# Editing a minibinder against a CinA C-terminal domain-containing protein

The target was a CinA C-terminal domain-containing protein from Planctomycetota.

Target sequence: MTQQDAMDEVAFRAFDLLIRTRNVLVTAESCTAGLIAATLARVPGMSACLAGSFVVYQIDSKVAWLEVPAEMIIQHDVVSLQVAETMAVQALRKTAHATIAMSITGHLGPAAPEGLDGVAWLGFAGAGMAVSSKQFLLEVDALQSEPDKRSLFVRHERQKAAVVKSLAFLCHRLAEQGRVRLTS

Starting binder sequence: SEEAREADEAFFDVDFDDLSAVELAEELREYIDARNRVPDDEYVAFRREYAREHGIEEVYEEMLRELRR

This is the structural model for those sequences.
């Protein structure tokens, strides 16, 4: 299975679970730059459960559009649990018709801060859910690329991996939510 | 149903921290395929009605076939 095949797979499974749990999703995307929403939109009928996306690529856009406090970004790096959680909370707050929000911020490289290369944080917020986050390491097989194009290849493959991992964890959280409703 | 509960429990035991992106996609495929095999599942009936209401039954089934190759 290629990463493109994996992206289509998780998008279809996300649709199944969004419909099953009767959720409407809003996203807040930084490093994926709208690719989560675009990947979901490949599934016919997704318009019933995807509200839209805040593509907050620059720090200033996170502050201006989602009201992420600038001091939080200064204190905790833009790729942090604090920023990811705040992005999700604010996306949900600003989207009255959404029931769940998911955010992502990550360092795809090159030139990531030391110790943060390939690190991403996913944030979640929703009705009946505690605000939560998850850290990923975006590992890719760089040996598939030509040596002189390796950092660009890694960046592109990390972006795809970020979409797959984000949607996979969304599915896990939706399945978890469905399980709790059945037992309450 | 009992089958649905068993599929849910197997999926929740997956350690997502140890899996690659492709491996996570495979686990999700197995989970949803298990839920789709449950007869008289309320979700399957709802999904079919949804596809009918939006006129996408054929496209939806085509996508399912492409993903299962």
């Amino acid at each position: 299975m290629t990463q493109q095949d994996a992206m289509d797979e998780v998008a279809f499974r996300a649709f199944d679970l969004l419909i099953r749990t009767r959720n409407v999703l809003v996203t807040a995307e930084s490093c994926t730059a709208g690719l989560i929403a675009a990947t979901l939109a490949r599934v016919p009928g997704m318009s019933a459960c995807l509200a839209g996306s805040f593509v907050v690529y620059q720090i200033d856009s996170k502050v201006a559009w989602l009201e992420v406090p600038a001091e939080m970004i200064i204190q905790h790096d833009v790729v942090s649990l604090q920023v990811a959680e705040t992005m999700a909370v604010q996306a949900l707050r600003k989207t009255a018709h959404a029931t769940i929000a998911m955010s992502i911020t990550g360092h795809l490289g090159p030139a990531a801060p030391e110790g943060l290369d390939g690190v991403a944080w996913l944030g979640f917020a929703g009705a009946g859910m505690a605000v939560s986050s998850k850290q990923f390491l975006l590992e890719v097989d760089a040996l598939q690329s030509e040596p002189d194009k390796r950092s660009l290849f890694v960046r592109h493959e990390r972006q795809k991996a970020a979409v797959v991992k984000s949607l996979a964890f969304l599915c896990h959280r939706l399945a978890e939510q469905g399980r709790v409703r059945l037992t309450s | 149903s009992e089958e649905a509960r068993e599929a849910d429990e197997a999926f929740f035991d997956v350690d997502f921290d140890d899996l690659s992106a492709v491996e996570l996609a495979e686990e999700l495929r197995e989970y949803i395929d298990a839920r789709n095999r449950v007869p008289d599942d309320e979700y399957v009936a709802f999904r079919r009605e949804y596809a009918r209401e939006h006129g996408i039954e054929e496209v939806y089934e085509e996508m399912l076939r492409e993903l299962r190759r």

All structures and binding outcomes described here were computed, and none was measured.

## F46Y

The prediction for F46Y was that binding went up. In the binder's third helix, F46 had rested against target I19. Tyrosine kept that contact and also reached target R22, so a ring with a polar tip may have suited a spot between a hydrophobic side chain and a charged one. Although binder R47 lost its salt bridge to target D16, this mutant became the working design.

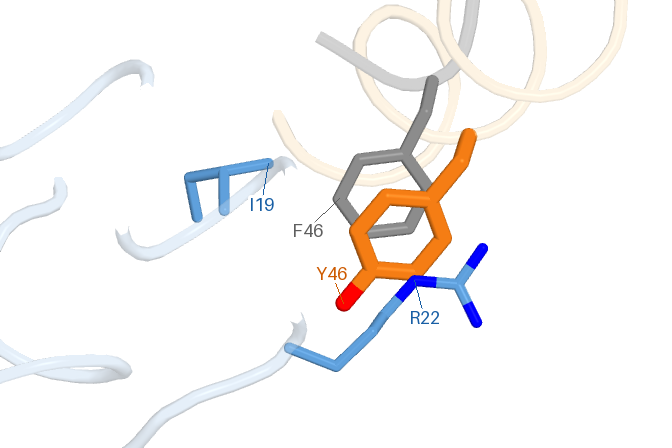
F46Y beside target I19 and R22, with the old side chain in gray, the new one in orange and the target's residues in blue. Each close-up shows one of several predicted models, with close polar atoms joined by dashes; the text counts only contacts that most of the models share.

## Y43L

Y43L came next and was predicted to reduce binding. Binder Y43, also in helix 3, had hydrogen-bonded to target D16 and lain against target I19 and R20. Leucine cannot make that bond and may have been a poor neighbour for the charged residues, but the mutant could not be placed reliably on the target, so the cause remained uncertain. The edit was dropped.

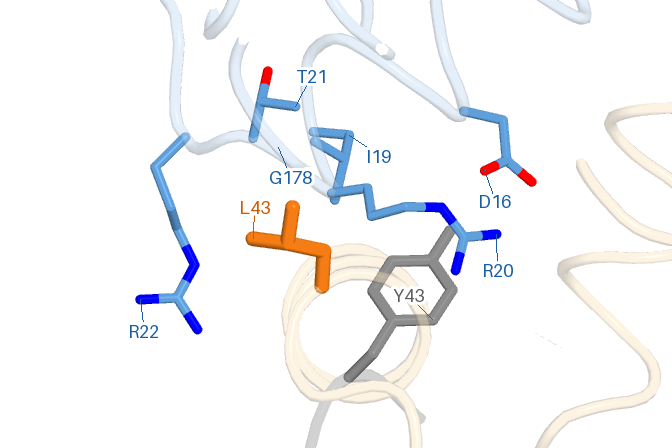
Y43L laid onto the earlier design's pose, near target D16, I19, R20 and R22.

## F12R, L24Y and R29Y

Predicted binding after F12R, L24Y and R29Y was far worse than that of the working design. Binder F12, in helix 1, had covered target H172, A175, E176 and R179. In helix 2, binder L24 had touched target K165, and binder R29 had touched target E9.

No dependable structure emerged. Trading an aromatic ring for a positive charge near target R179 could have hurt, as could removing the arginine beside target E9, but the effects could not be separated. None of the edits was kept.

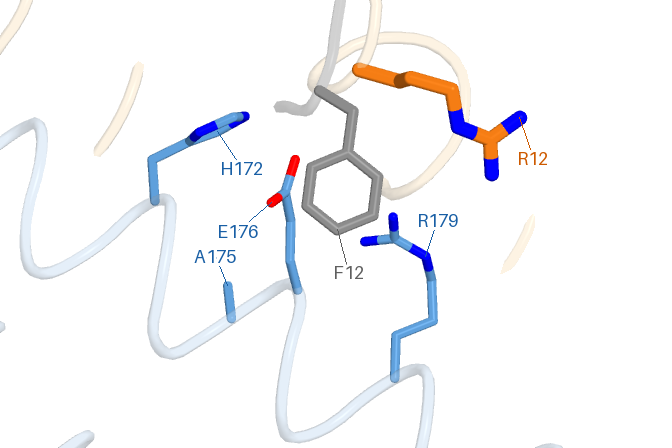
Binder edit F12R with target H172, A175, E176 and R179.

## A21V, Y46R and Y50F

As for A21V, Y46R and Y50F, the binder ended up with weaker modelled binding. The small binder A21, in helix 2, had sat against target A161 and V164, while binder Y46 had met target I19 and R22. Binder Y50, in helix 3, had nestled among target F15, I19, A48 and C49 and hydrogen-bonded to the backbone of target G45.

Valine adds bulk, arginine gives up the ring, and phenylalanine lacks the bonding hydroxyl. Any of these might have mattered, since the mutant's placement was unresolved. The working design stayed as it was.

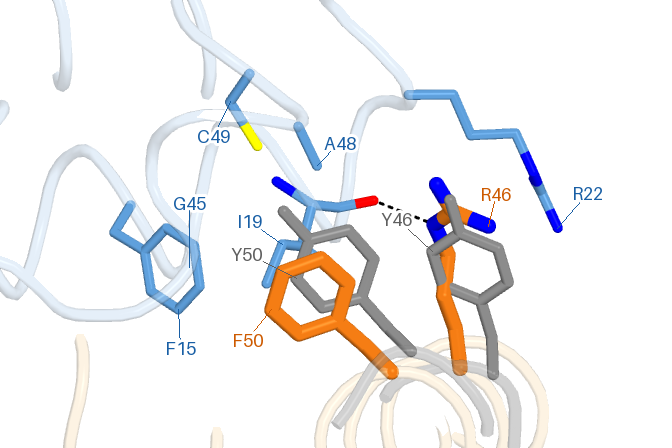
Y50F and Y46R among target F15, I19, R22, G45, A48 and C49.

## I32T

The binder bearing I32T was predicted to stick to the target better than the working design. In helix 2, binder I32 had pressed against target R13, D16 and L17. Threonine stayed in contact with target R13 and L17 and added a hydrogen bond to the arginine. It branches like isoleucine but carries a hydroxyl, which probably matched this partly charged surface better. I32T was carried forward.

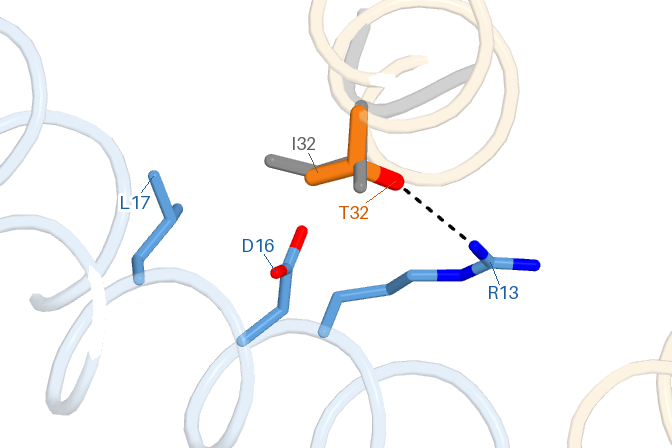
I32T with target R13, D16 and L17.

## T32E, R47Y and Y60F

The computed call for T32E, R47Y and Y60F was that binding fell steeply. Binder T32 had supplied the hydrogen bond to target R13, binder R47 in helix 3 had only grazed target D16 and I19, and binder Y60 in helix 4 had leaned on target F12 and F15.

Glutamate might seem a natural partner for target R13, but it would also bring negative charge near target D16. Without a trustworthy structure or separate mutants, that repulsion was only one possible cause. The edits were discarded.

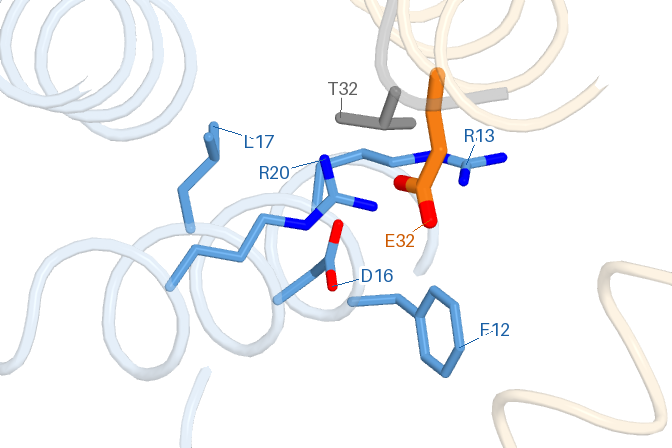
T32E with target F12, R13, D16, L17 and R20.

## I56F

I56F was examined alone, and the prediction was reduced binding. Binder I56, in helix 4, had made only glancing contact with target F15, P44 and G45. Light contact need not mean spare room, and a rigid ring may not have fitted, although the modelled complex was too uncertain to show this. Isoleucine stayed.

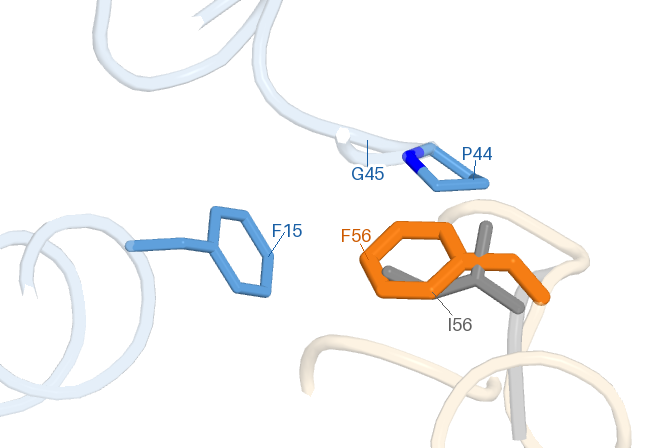
I56F near target F15, P44 and G45.

## N36E, Y43Q and Y46E

After N36E, Y43Q and Y46E, computed binding was worse than that of the working design. Binder N36, in helix 2, had hydrogen-bonded to both target D16 and R20. Glutamate formed a salt bridge with the arginine but sat close to the like-charged aspartate. Binder Q43 lost the tyrosine's bond to target D16, and binder E46 exchanged packing on target I19 and R22 for a backbone hydrogen bond with the latter.

The whole binder also shifted. A neutral amide may have served the adjacent opposite charges better than an acid, though this mutant did not isolate that effect. It was not kept.

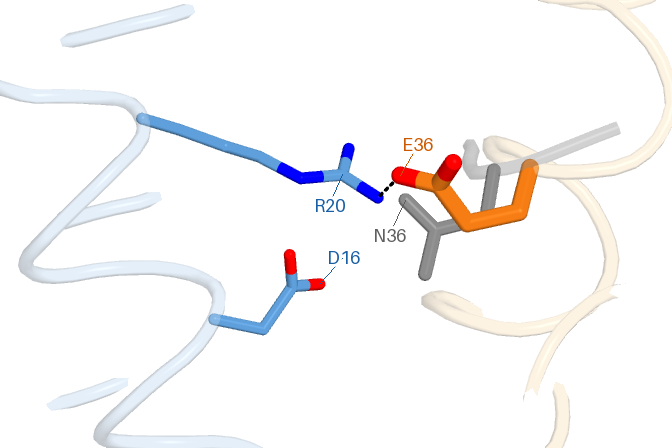
N36E with target D16 and R20.

## S20D and Y43S

As for S20D and Y43S, the binder ended up binding better in the prediction. Binder position 20, in the loop before helix 2, only brushed target K165 both before and after. Binder S43 gave up the hydrogen bond to target D16 and scarcely reached target R20 and L182. Meanwhile, binder R47 settled against target D16 and I19, and binder L67 met target D8.

The tyrosine's bond was evidently dispensable here. Serine may have left room for binder R47, or aspartate may have weakly attracted target K165. Both edits entered the working design.

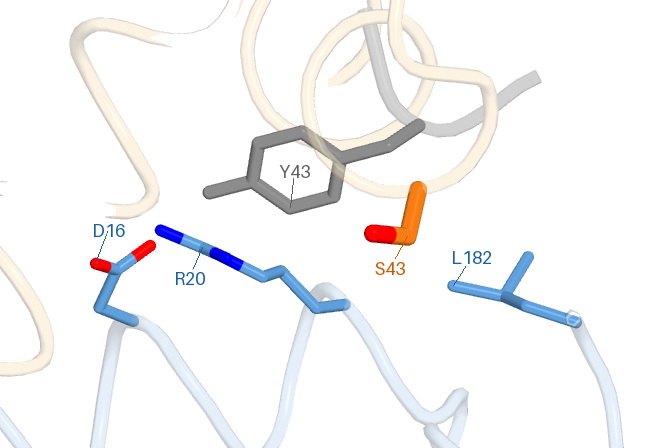
Y43S with target D16, R20 and L182.

## E42L

Next came E42L, which was predicted to weaken binding. Neither side chain at this helix 3 position made lasting contact with the target, so local contacts did not explain the result. Packing changed elsewhere, with some gains alongside losses such as binder Y46 on target I19 and binder Y60 on target F12. Glutamate was retained.

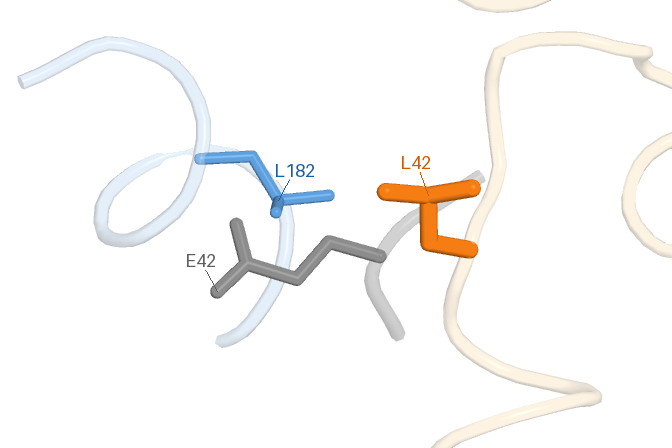
E42L with target L182.

## F16T, S43E and R47Y

Modelled binding after F16T, S43E and R47Y was poorer than that of the working design. Binder F16, in the loop after helix 1, had spanned target F136, A168, F169 and H172, whereas threonine reached only the histidine. Binder E43 gained a salt bridge to target R20, and binder Y47 hydrogen-bonded to the same residue, but the bridge from binder R47 to target D16 disappeared.

The new polar contacts may have been too little to offset the lost bridge and aromatic packing. All three edits were left behind.

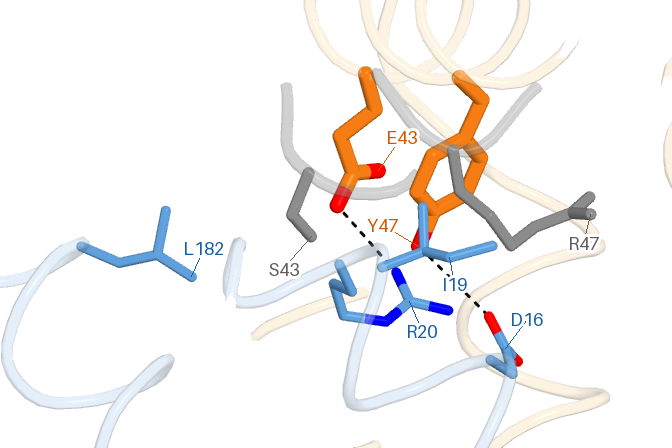
R47Y and S43E with target D16, I19, R20 and L182.

## D18K, E57G and M63Y

The binder bearing D18K, E57G and M63Y was predicted to hold the target far better than the working design. Binder positions 18, in a loop, and 57, in helix 4, had no persistent target contact before or after. Binder M63, also in helix 4, had touched target F12 and V43. Tyrosine kept these partners, extended to target F15 and D16, and made hydrogen bonds involving the backbone at target F12 and D16.

Farther away, binder F11 gained contact with target C171, binder Y31 met target L17, and binder F12 formed a backbone hydrogen bond with target H172. Binder Y46, however, lost its packing. The tyrosine at position 63 offered the most visible explanation for the gain, but the other edits could have acted indirectly. All three were carried forward.

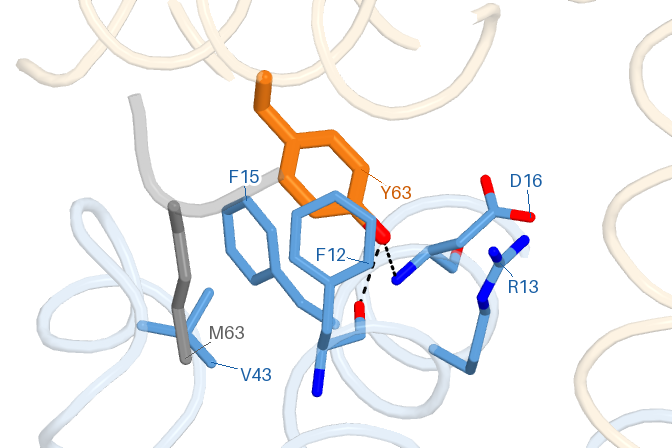
M63Y with target F12, R13, F15, D16 and V43, the old binder laid onto the new pose.

## V59A

The call for V59A was that predicted binding dropped sharply. Binder V59, in helix 4, had rested on target P44, and alanine still touched it. Yet the distant contacts recently gained by binder F11, F12 and Y31 vanished. Valine's extra bulk may have helped seat the whole binder, although the local contacts alone did not account for so large a loss. Valine stayed.

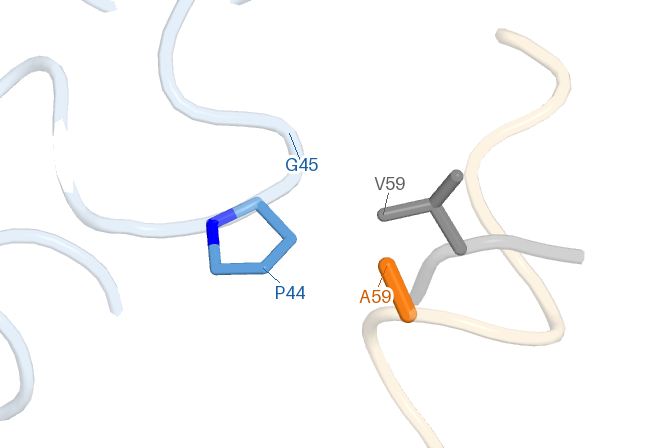
V59A beside target P44 and G45.

## Y63L

Y63L was tried by itself and was predicted to reduce binding greatly. Leucine still lay against target F12 and F15, but lost the hydrogen bonds and the contacts with target D16 and V43. The same distant contacts of binder F11, F12 and Y31 disappeared.

This single edit showed that the prediction depended on binder Y63, and suggested that a hydrophobic side chain alone could not replace its reach and hydroxyl. The working design kept tyrosine.

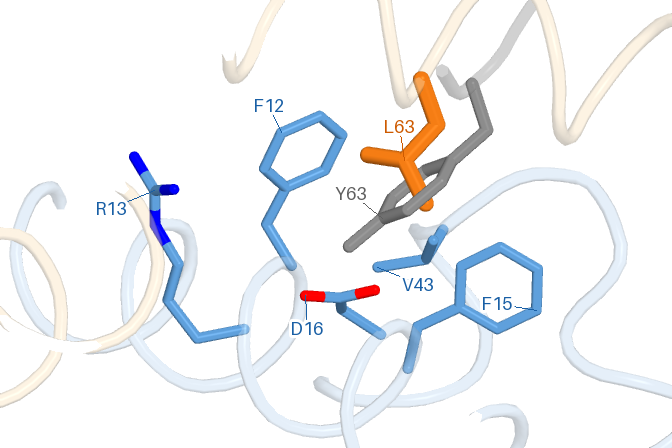
Y63L with target F12, R13, F15, D16 and V43.

## L67R

Expected binding after L67R was far worse than that of the working design. Near the end of helix 4, binder L67 had packed against target F12 and R13. Arginine lost the contact with the ring and put its positive charge beside target R13, so poorer packing and repulsion probably both contributed. Binder F11, F12 and Y31 again lost their added contacts, and the edit was rejected.

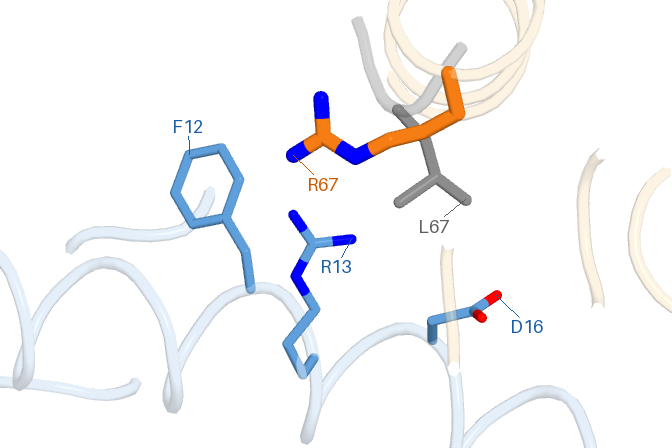
L67R with target F12, R13 and D16.

## The final design and what the target wants

The best design overall was the one reached with D18K, E57G and M63Y, which also carried S20D, I32T, Y43S and F46Y. It was predicted to bind far better than the starting binder, and its interface was modelled with confidence.

Final binder sequence: SEEAREADEAFFDVDFDKLDAVELAEELREYTDARNRVPDDESVAYRREYAREHGIGEVYEEYLRELRR

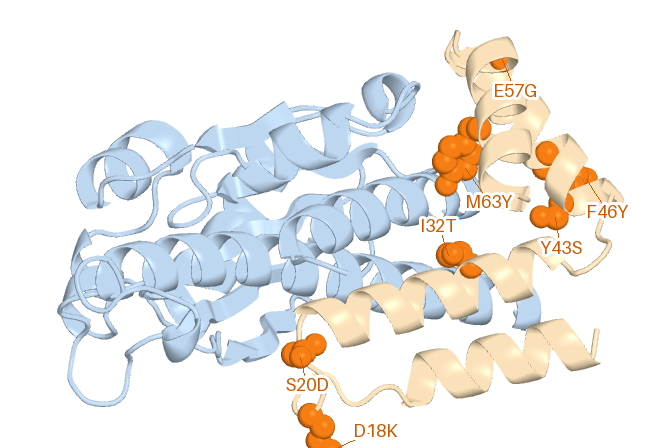
The whole final complex, with the target in pale blue, the binder in pale orange and the side chains that differ from the start as orange spheres.

The predictions spoke most clearly about binder helix 4. They favored tyrosine at 63, packing and hydrogen-bonding around target F12, F15 and D16, along with valine at 59 on target P44 and leucine at 67 against target F12 and R13. Elsewhere, the aromatic binder residues F11, F12 and F16 covered the region around target H172, and binder Y50 and Y60 lay on target I19, although none of these was edited alone.

Along the charged patch of target R13, D16 and R20, the predictions favored small, neutral, polar binder residues: threonine at 32 and, on evidence from combined edits, asparagine at 36 and serine at 43. Binder D33 and R47 supplied salt bridges there. Tyrosine was preferred to phenylalanine at binder position 46, though its contacts did not last into the final model.

The changes to avoid, according to the predictions, were alanine at binder position 59, leucine at 42, 43 or 63, phenylalanine at 56 and arginine at 67. Mutants that gained a salt bridge to target R20 while giving up aromatic packing also fared worse, so the predictions favored polar contacts added with the surrounding packing largely preserved.